The binder, an antibody Fv, covered a patch of strands and adjoining loops on a cupin type-2 domain-containing protein. This surface was rich in acidic side chains, with phenylalanines, histidines and lysines set among them.

Target sequence: MSEIKKSVFDARPQDLSDEFFELIAGNDEVKIERIISRGHTSPETGWYDQAQHEWVIVLQGEGEITFADGRIIKLGVGEHINIPAHCKHKVSWTKPDEETVWLAVFYS

Starting Fv: VH: QVQLVQSGAEVKKPGASVKVSCKASGYTFTNFDINWMRQAPGQGLEWMGWIYPFTARTTYADKFQGRVTFTLDTSISTAYMELSRLRSDDTAVYYCARESVAGEAFVYWGQGTLVTVSS VL: DVVMTQSPLSLPVTLGQPASISCRSSQSVKRGLVRNLLHWYLQKPGQSPQLLIYLGSNLASGVPDRFSGSGSGTDFTLKISRVEAEDVGVYYCMQNFQEPPTFGQGTKLEIK

All structures and effects on binding were computed, and none was tested experimentally. Residues are numbered sequentially along each chain, not by an antibody scheme, and binder residues are marked VH or VL. Each variant was compared with the working design, the best so far, which at first was the starting Fv.

## VH W50Q

Glutamine in place of VH Trp50, in CDR-H2, was predicted to weaken binding greatly. The tryptophan had rested against target His86, and the variant could not be placed reliably on the target. A flexible amide was probably a poor substitute for the broad indole face.

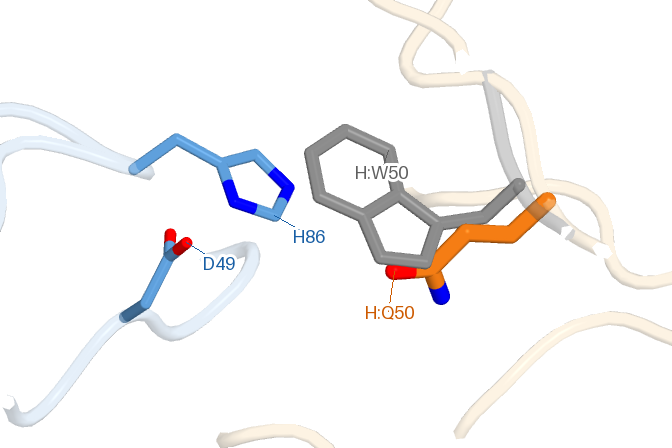
VH W50Q near target Asp49 and His86, with the old side chain gray, the new one orange and target residues blue. Only one of the repeated predictions is pictured each time, with dashes for its possible hydrogen bonds; the text follows the consensus of the predictions, so the two can differ.

## VL G32N

The CDR-L1 mutation G32N came out far behind in the prediction. VL Gly32 had only grazed target Asp18, Glu19 and Phe21, and asparagine gave no dependable binding geometry. The glycine may have mattered for its small size or backbone freedom.

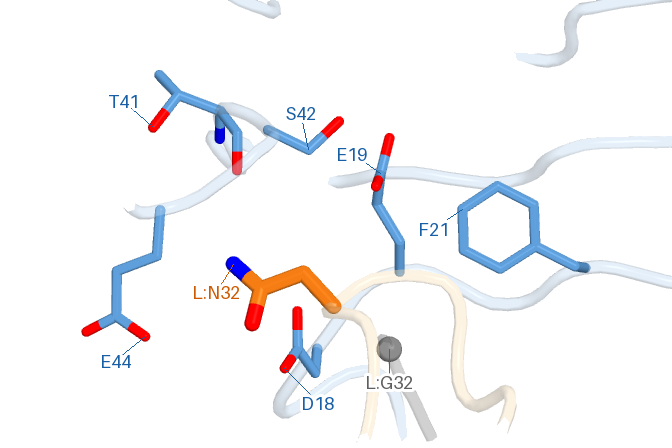
VL G32N, overlaid on the working design's pose, with target Asp18, Glu19 and Phe21.

## VL G32K

With lysine at the same position, the Fv was a much poorer predicted binder. A positive charge might have suited nearby target Asp18 and Glu19, but no convincing complex emerged. Two different side chains faring alike suggested that the loop needed glycine's compactness or flexibility.

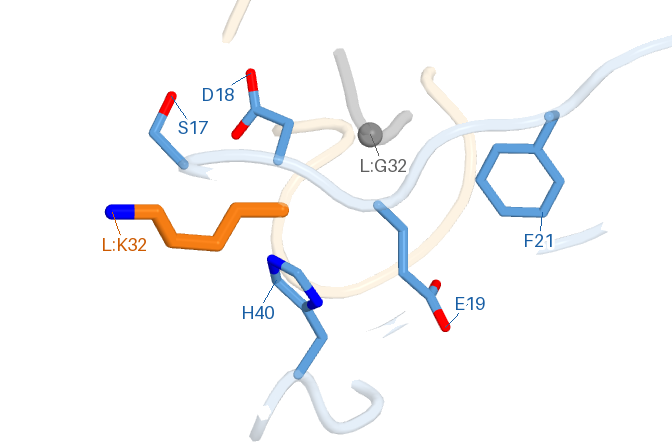
VL G32K beside target Ser17, Asp18, Glu19 and Phe21.

## VH D33H

Changing VH Asp33 in CDR-H1 to histidine was expected to hurt severely. The aspartate had lain against target His86 and hydrogen-bonded to it, whereas the variant's placement was uncertain. A short carboxylate is a natural partner for histidine, and a bulkier ring probably could not reproduce that pairing.

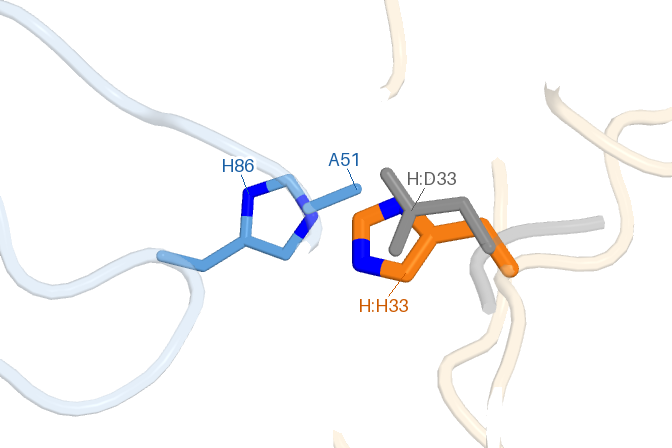
VH D33H with target Ala51 and His86.

## VH V101K

V101K, in CDR-H3, was predicted to weaken binding sharply. VH Val101 had nestled against the target stretch from Asp28 to Lys31, and the lysine variant found no reliable pose. Despite the acidic neighbors, the site seemed to suit a compact side chain better than a long cation.

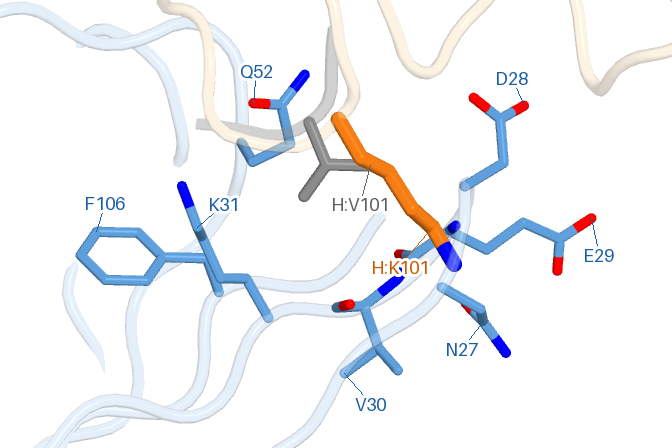
VH V101K, overlaid on the working design's pose, with target Asn27 through Lys31, Gln52 and Phe106.

## VH F54E

Glutamate in place of VH Phe54, in CDR-H2, was predicted to strengthen binding greatly. The phenylalanine had made no consistent contact, and the glutamate only brushed target His53. Elsewhere, VH Phe32 shifted from target Gln52 to Glu29 and Ser108, while VH Arg98 traded its salt bridge with target Asp28 for a hydrogen bond to that residue's backbone. The local contact did not explain so large a gain, which may have reflected a resettling of the interface. F54E entered the working design.

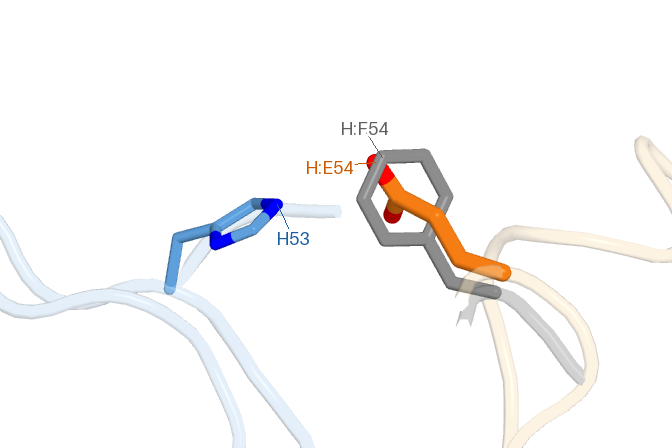
VH F54E next to target His53.

## VH S100G

Reducing VH Ser100 in CDR-H3 to glycine made a far poorer predicted binder. The serine's hydrogen bond and packing with target Asp28 vanished, as did hydrogen bonds from VH Arg98 and Val101 to the Asp28 backbone. VH Phe32 also left target Glu29. These wider losses suggested that a side chain here helped hold the loop in shape.

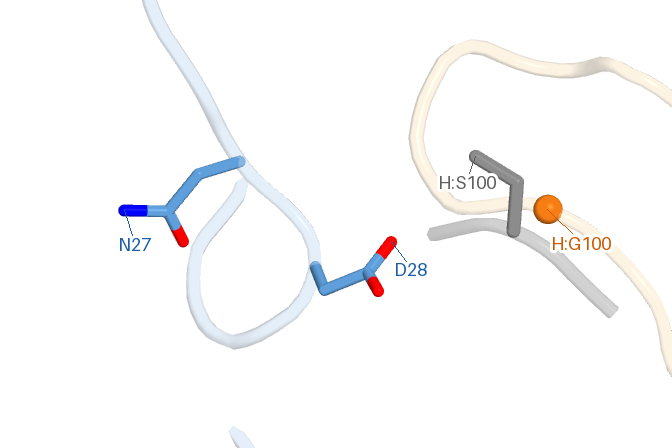
VH S100G with target Asn27 and Asp28.

## VL R35E

The charge reversal R35E in CDR-L1 left predicted binding about the same. VL Arg35 had leaned on target Phe21 and formed a salt bridge with Glu33, while lying near the positive target Lys31. Glutamate lost both favorable contacts and sat near the negative target Glu33. The contacts did not explain why this cost so little, and the working design was unchanged.

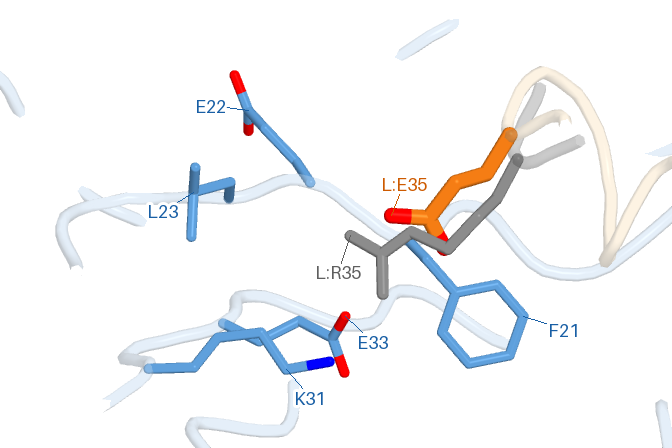
VL R35E among target Phe21, Leu23, Lys31 and Glu33.

## VL R35I

Isoleucine at the same position came out ahead in the prediction. It preserved the packing against target Phe21 without placing a charge near Lys31. VL Arg31 left target Tyr48 and took over the salt bridge with target Glu33, although this brought it near Lys31. A nonpolar side chain on the aromatic ring, with one arginine serving the charged pair, was plausibly the better arrangement. R35I was carried forward.

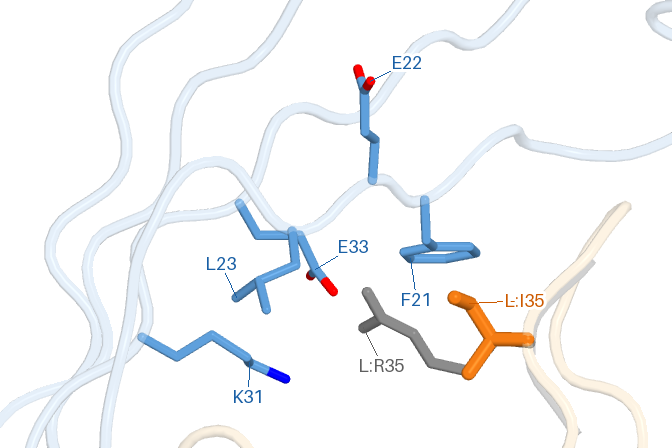
VL R35I among target Phe21, Leu23, Lys31 and Glu33.

## VL R31E

Reversing the charge of VL Arg31, also in CDR-L1, was expected to hurt. Glutamate still touched target Phe21 and gained a hydrogen bond to target Tyr48, but the salt bridge with target Glu33 was gone. The new bond and the relief of repulsion from target Lys31 apparently did not cover that loss.

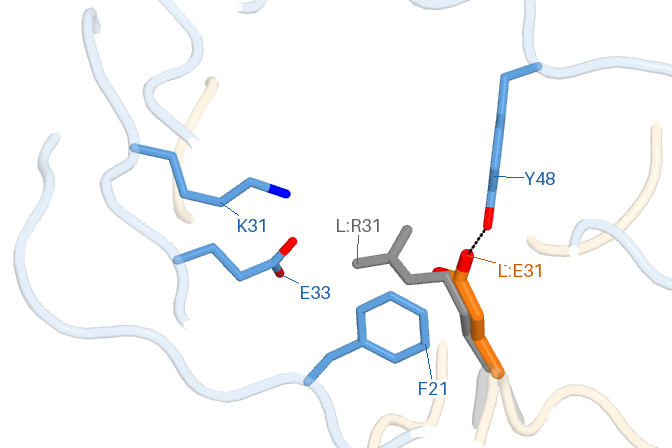
VL R31E with target Phe21, Lys31, Glu33 and Tyr48.

## VL L33D

The CDR-L1 variant L33D was a much poorer predicted binder. VL Leu33 had fitted against target Pro13, Asp15, Leu16, Asp18, Glu19 and Phe20. Aspartate kept the backbone hydrogen bond with target Glu19, but gave up that packing and put a negative charge beside Asp18, both likely penalties. VH Arg98 also lost a salt bridge it had been making with target Glu29.

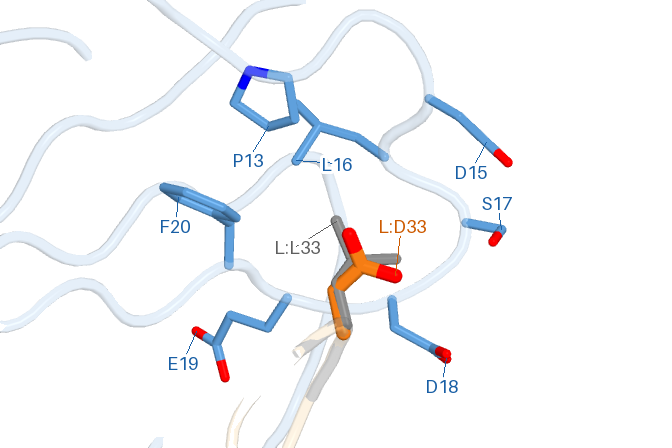
VL L33D against target Pro13 and Asp15 through Phe20.

## VH S100I

Isoleucine at VH position 100 in CDR-H3 came out level in the prediction and was not kept. It stayed against target Asp28 without the serine's hydrogen bond. VH Arg98 lost its bonds to target Asp28 and Glu29, and VH Tyr108 its packing on Asp28. Taken with the glycine variant, this implied that filling the space mattered more than supplying a hydroxyl.

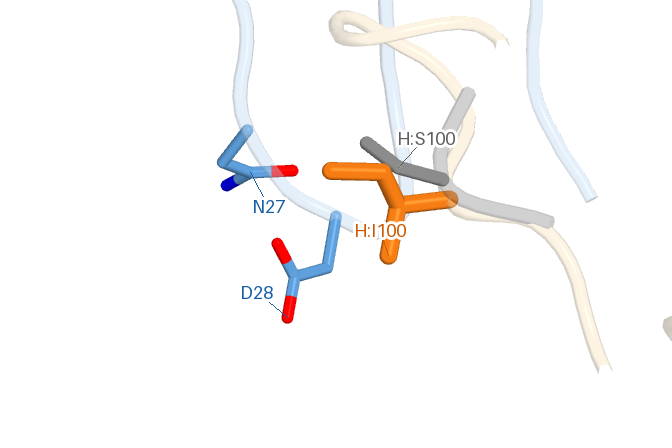
VH S100I with target Asn27 and Asp28.

## VH V101R

Arginine in place of VH Val101 was expected to hurt badly. In the working design, this CDR-H3 valine contacted target Asp28 through Lys31 and Gln52, and shared a backbone hydrogen bond with Asp28. As with lysine, no trustworthy complex was obtained, reinforcing the inference that long, positive side chains did not fit.

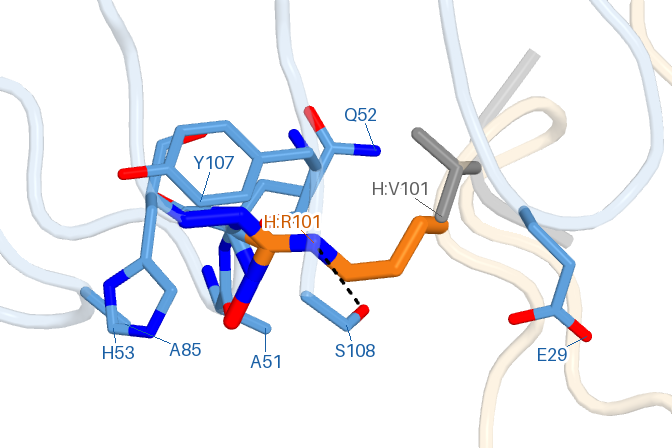
VH V101R with target Glu29, Ala51, Gln52, His53 and Ser108.

## VH A102K

A102K, in CDR-H3, made little difference to predicted binding. Lysine retained the alanine's contacts with target Gly26 and Asn27, including the backbone hydrogen bond to Asn27, and also reached target Leu23. A position that works mainly through its backbone may accept a long side chain without benefiting from it. The working design kept alanine.

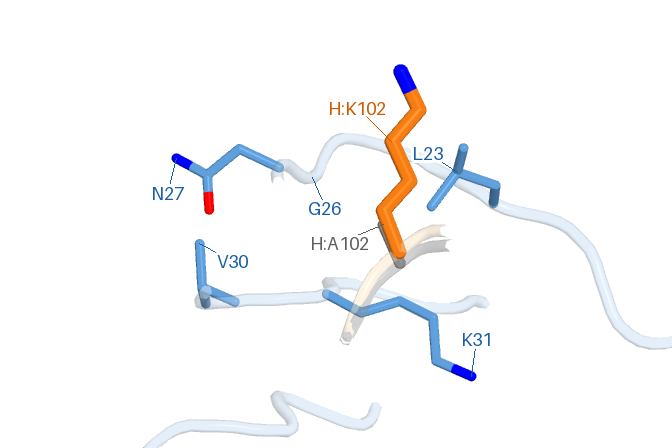
VH A102K beside target Leu23, Gly26 and Asn27.

## VL L33N

Asparagine at VL position 33 fell far behind in the prediction. The leucine's broad CDR-L1 packing and backbone hydrogen bond gave way to glancing contact with target Asp15, Asp18 and Glu19, and VH Arg98 again lost its salt bridge with target Glu29. Because asparagine is neutral, lost hydrophobic packing offered a better explanation for both mutations here than charge repulsion alone.

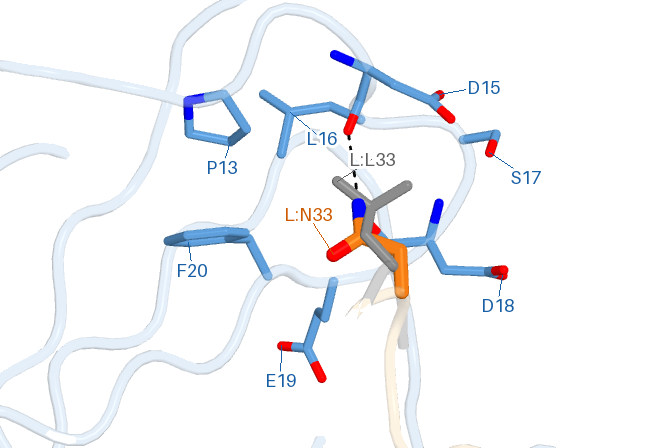
VL L33N against target Pro13 and Asp15 through Phe20.

## VL R31N

Replacing VL Arg31 with asparagine was predicted to weaken binding substantially. Contact with target Phe21 survived, but the salt bridge with Glu33 did not. In CDR-H3, VH Ser100 stopped packing against target Asp28, and VH Arg98 exchanged its bonds to the Asp28 backbone and Glu29 for a salt bridge with Asp28. Unlike glutamate, asparagine gained no bond to target Tyr48, which may partly account for its larger penalty.

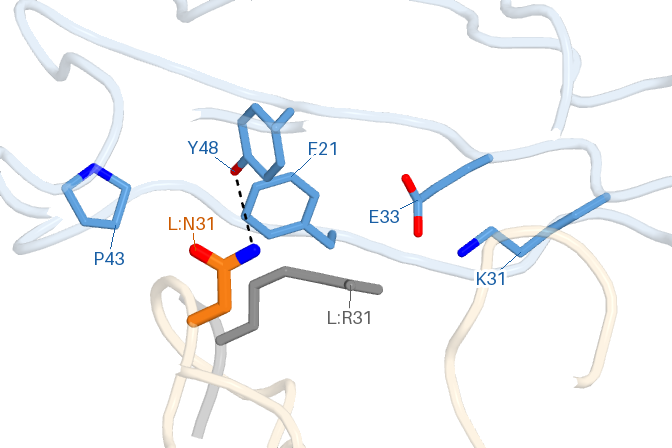
VL R31N with target Phe21, Lys31, Glu33 and Tyr48.

## VH F32H

The CDR-H1 mutation F32H was expected neither to help nor to hurt appreciably. VH Phe32 had lain against target Glu29 and Ser108; histidine stayed on Glu29 and hydrogen-bonded to it, but let go of Ser108. The gain and loss seemed to cancel, and phenylalanine was retained.

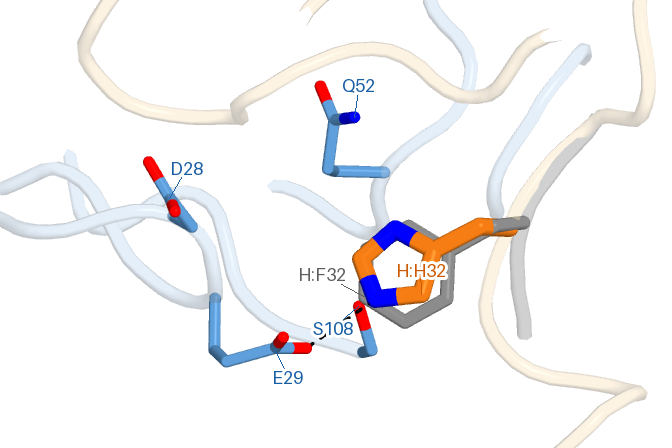
VH F32H near target Asp28, Glu29, Gln52 and Ser108.

## VH N31G

With glycine in place of VH Asn31, in CDR-H1, the Fv was a better predicted binder. The asparagine had packed against target Ser108, whereas glycine only skimmed target Ala51, Gln52 and Ser108. The contacts did not account for the gain, though glycine may have eased crowding or loop strain. N31G joined the working design.

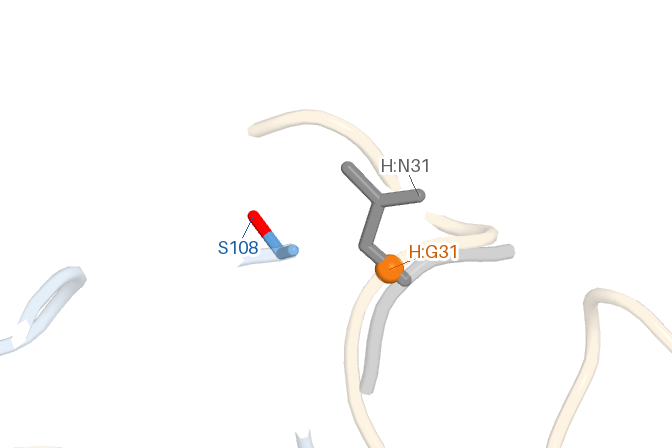
VH N31G next to target Ser108.

## The resulting design

The best design overall carried VH N31G/F54E and VL R35I. It was a far better predicted binder than the starting Fv, and its interface was modeled with confidence.

Final Fv: VH: QVQLVQSGAEVKKPGASVKVSCKASGYTFTGFDINWMRQAPGQGLEWMGWIYPETARTTYADKFQGRVTFTLDTSISTAYMELSRLRSDDTAVYYCARESVAGEAFVYWGQGTLVTVSS VL: DVVMTQSPLSLPVTLGQPASISCRSSQSVKRGLVINLLHWYLQKPGQSPQLLIYLGSNLASGVPDRFSGSGSGTDFTLKISRVEAEDVGVYYCMQNFQEPPTFGQGTKLEIK

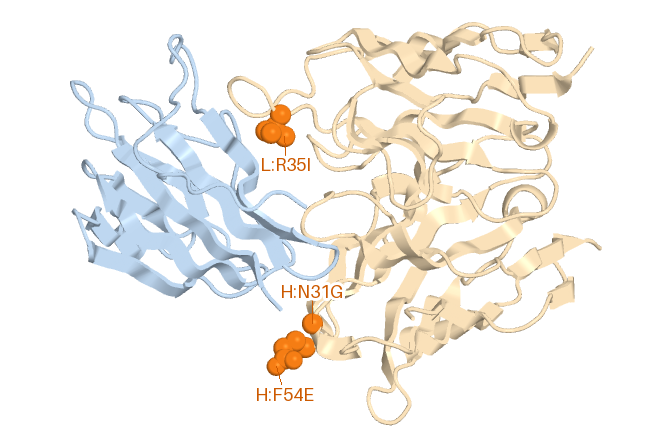
The whole final complex, with the target pale blue, the binder pale orange and side chains that differ from the start as orange spheres.

## What the target wanted from a binder

The predictions favored a hold on three parts of the target. Around target His86, they preferred the aromatic face of VH Trp50 and the short carboxylate of VH Asp33. Along target Gly26 to Lys31, CDR-H3 supplied backbone hydrogen bonds, and did best with compact VH Val101 and a side chain, serine or isoleucine, at VH position 100. Over target Pro13 to Phe21, CDR-L1 was best served by hydrophobic VL Leu33 and Ile35, together with VL Gly32. VL Arg31 outperformed both replacements, although its salt bridge with target Glu33 was absent from the final model.

At the fringe, the predictions favored glutamate over phenylalanine at VH position 54 and glycine over asparagine at VH position 31, despite little direct contact. They tolerated histidine at VH position 32 and lysine at VH position 102. They argued against polar replacements for VL Leu33, glycine at VH position 100, side chains at VL position 32 and long cations at VH position 101. Acidic as this surface was, no added lysine or arginine improved predicted binding, so fit appeared to matter more than overall charge.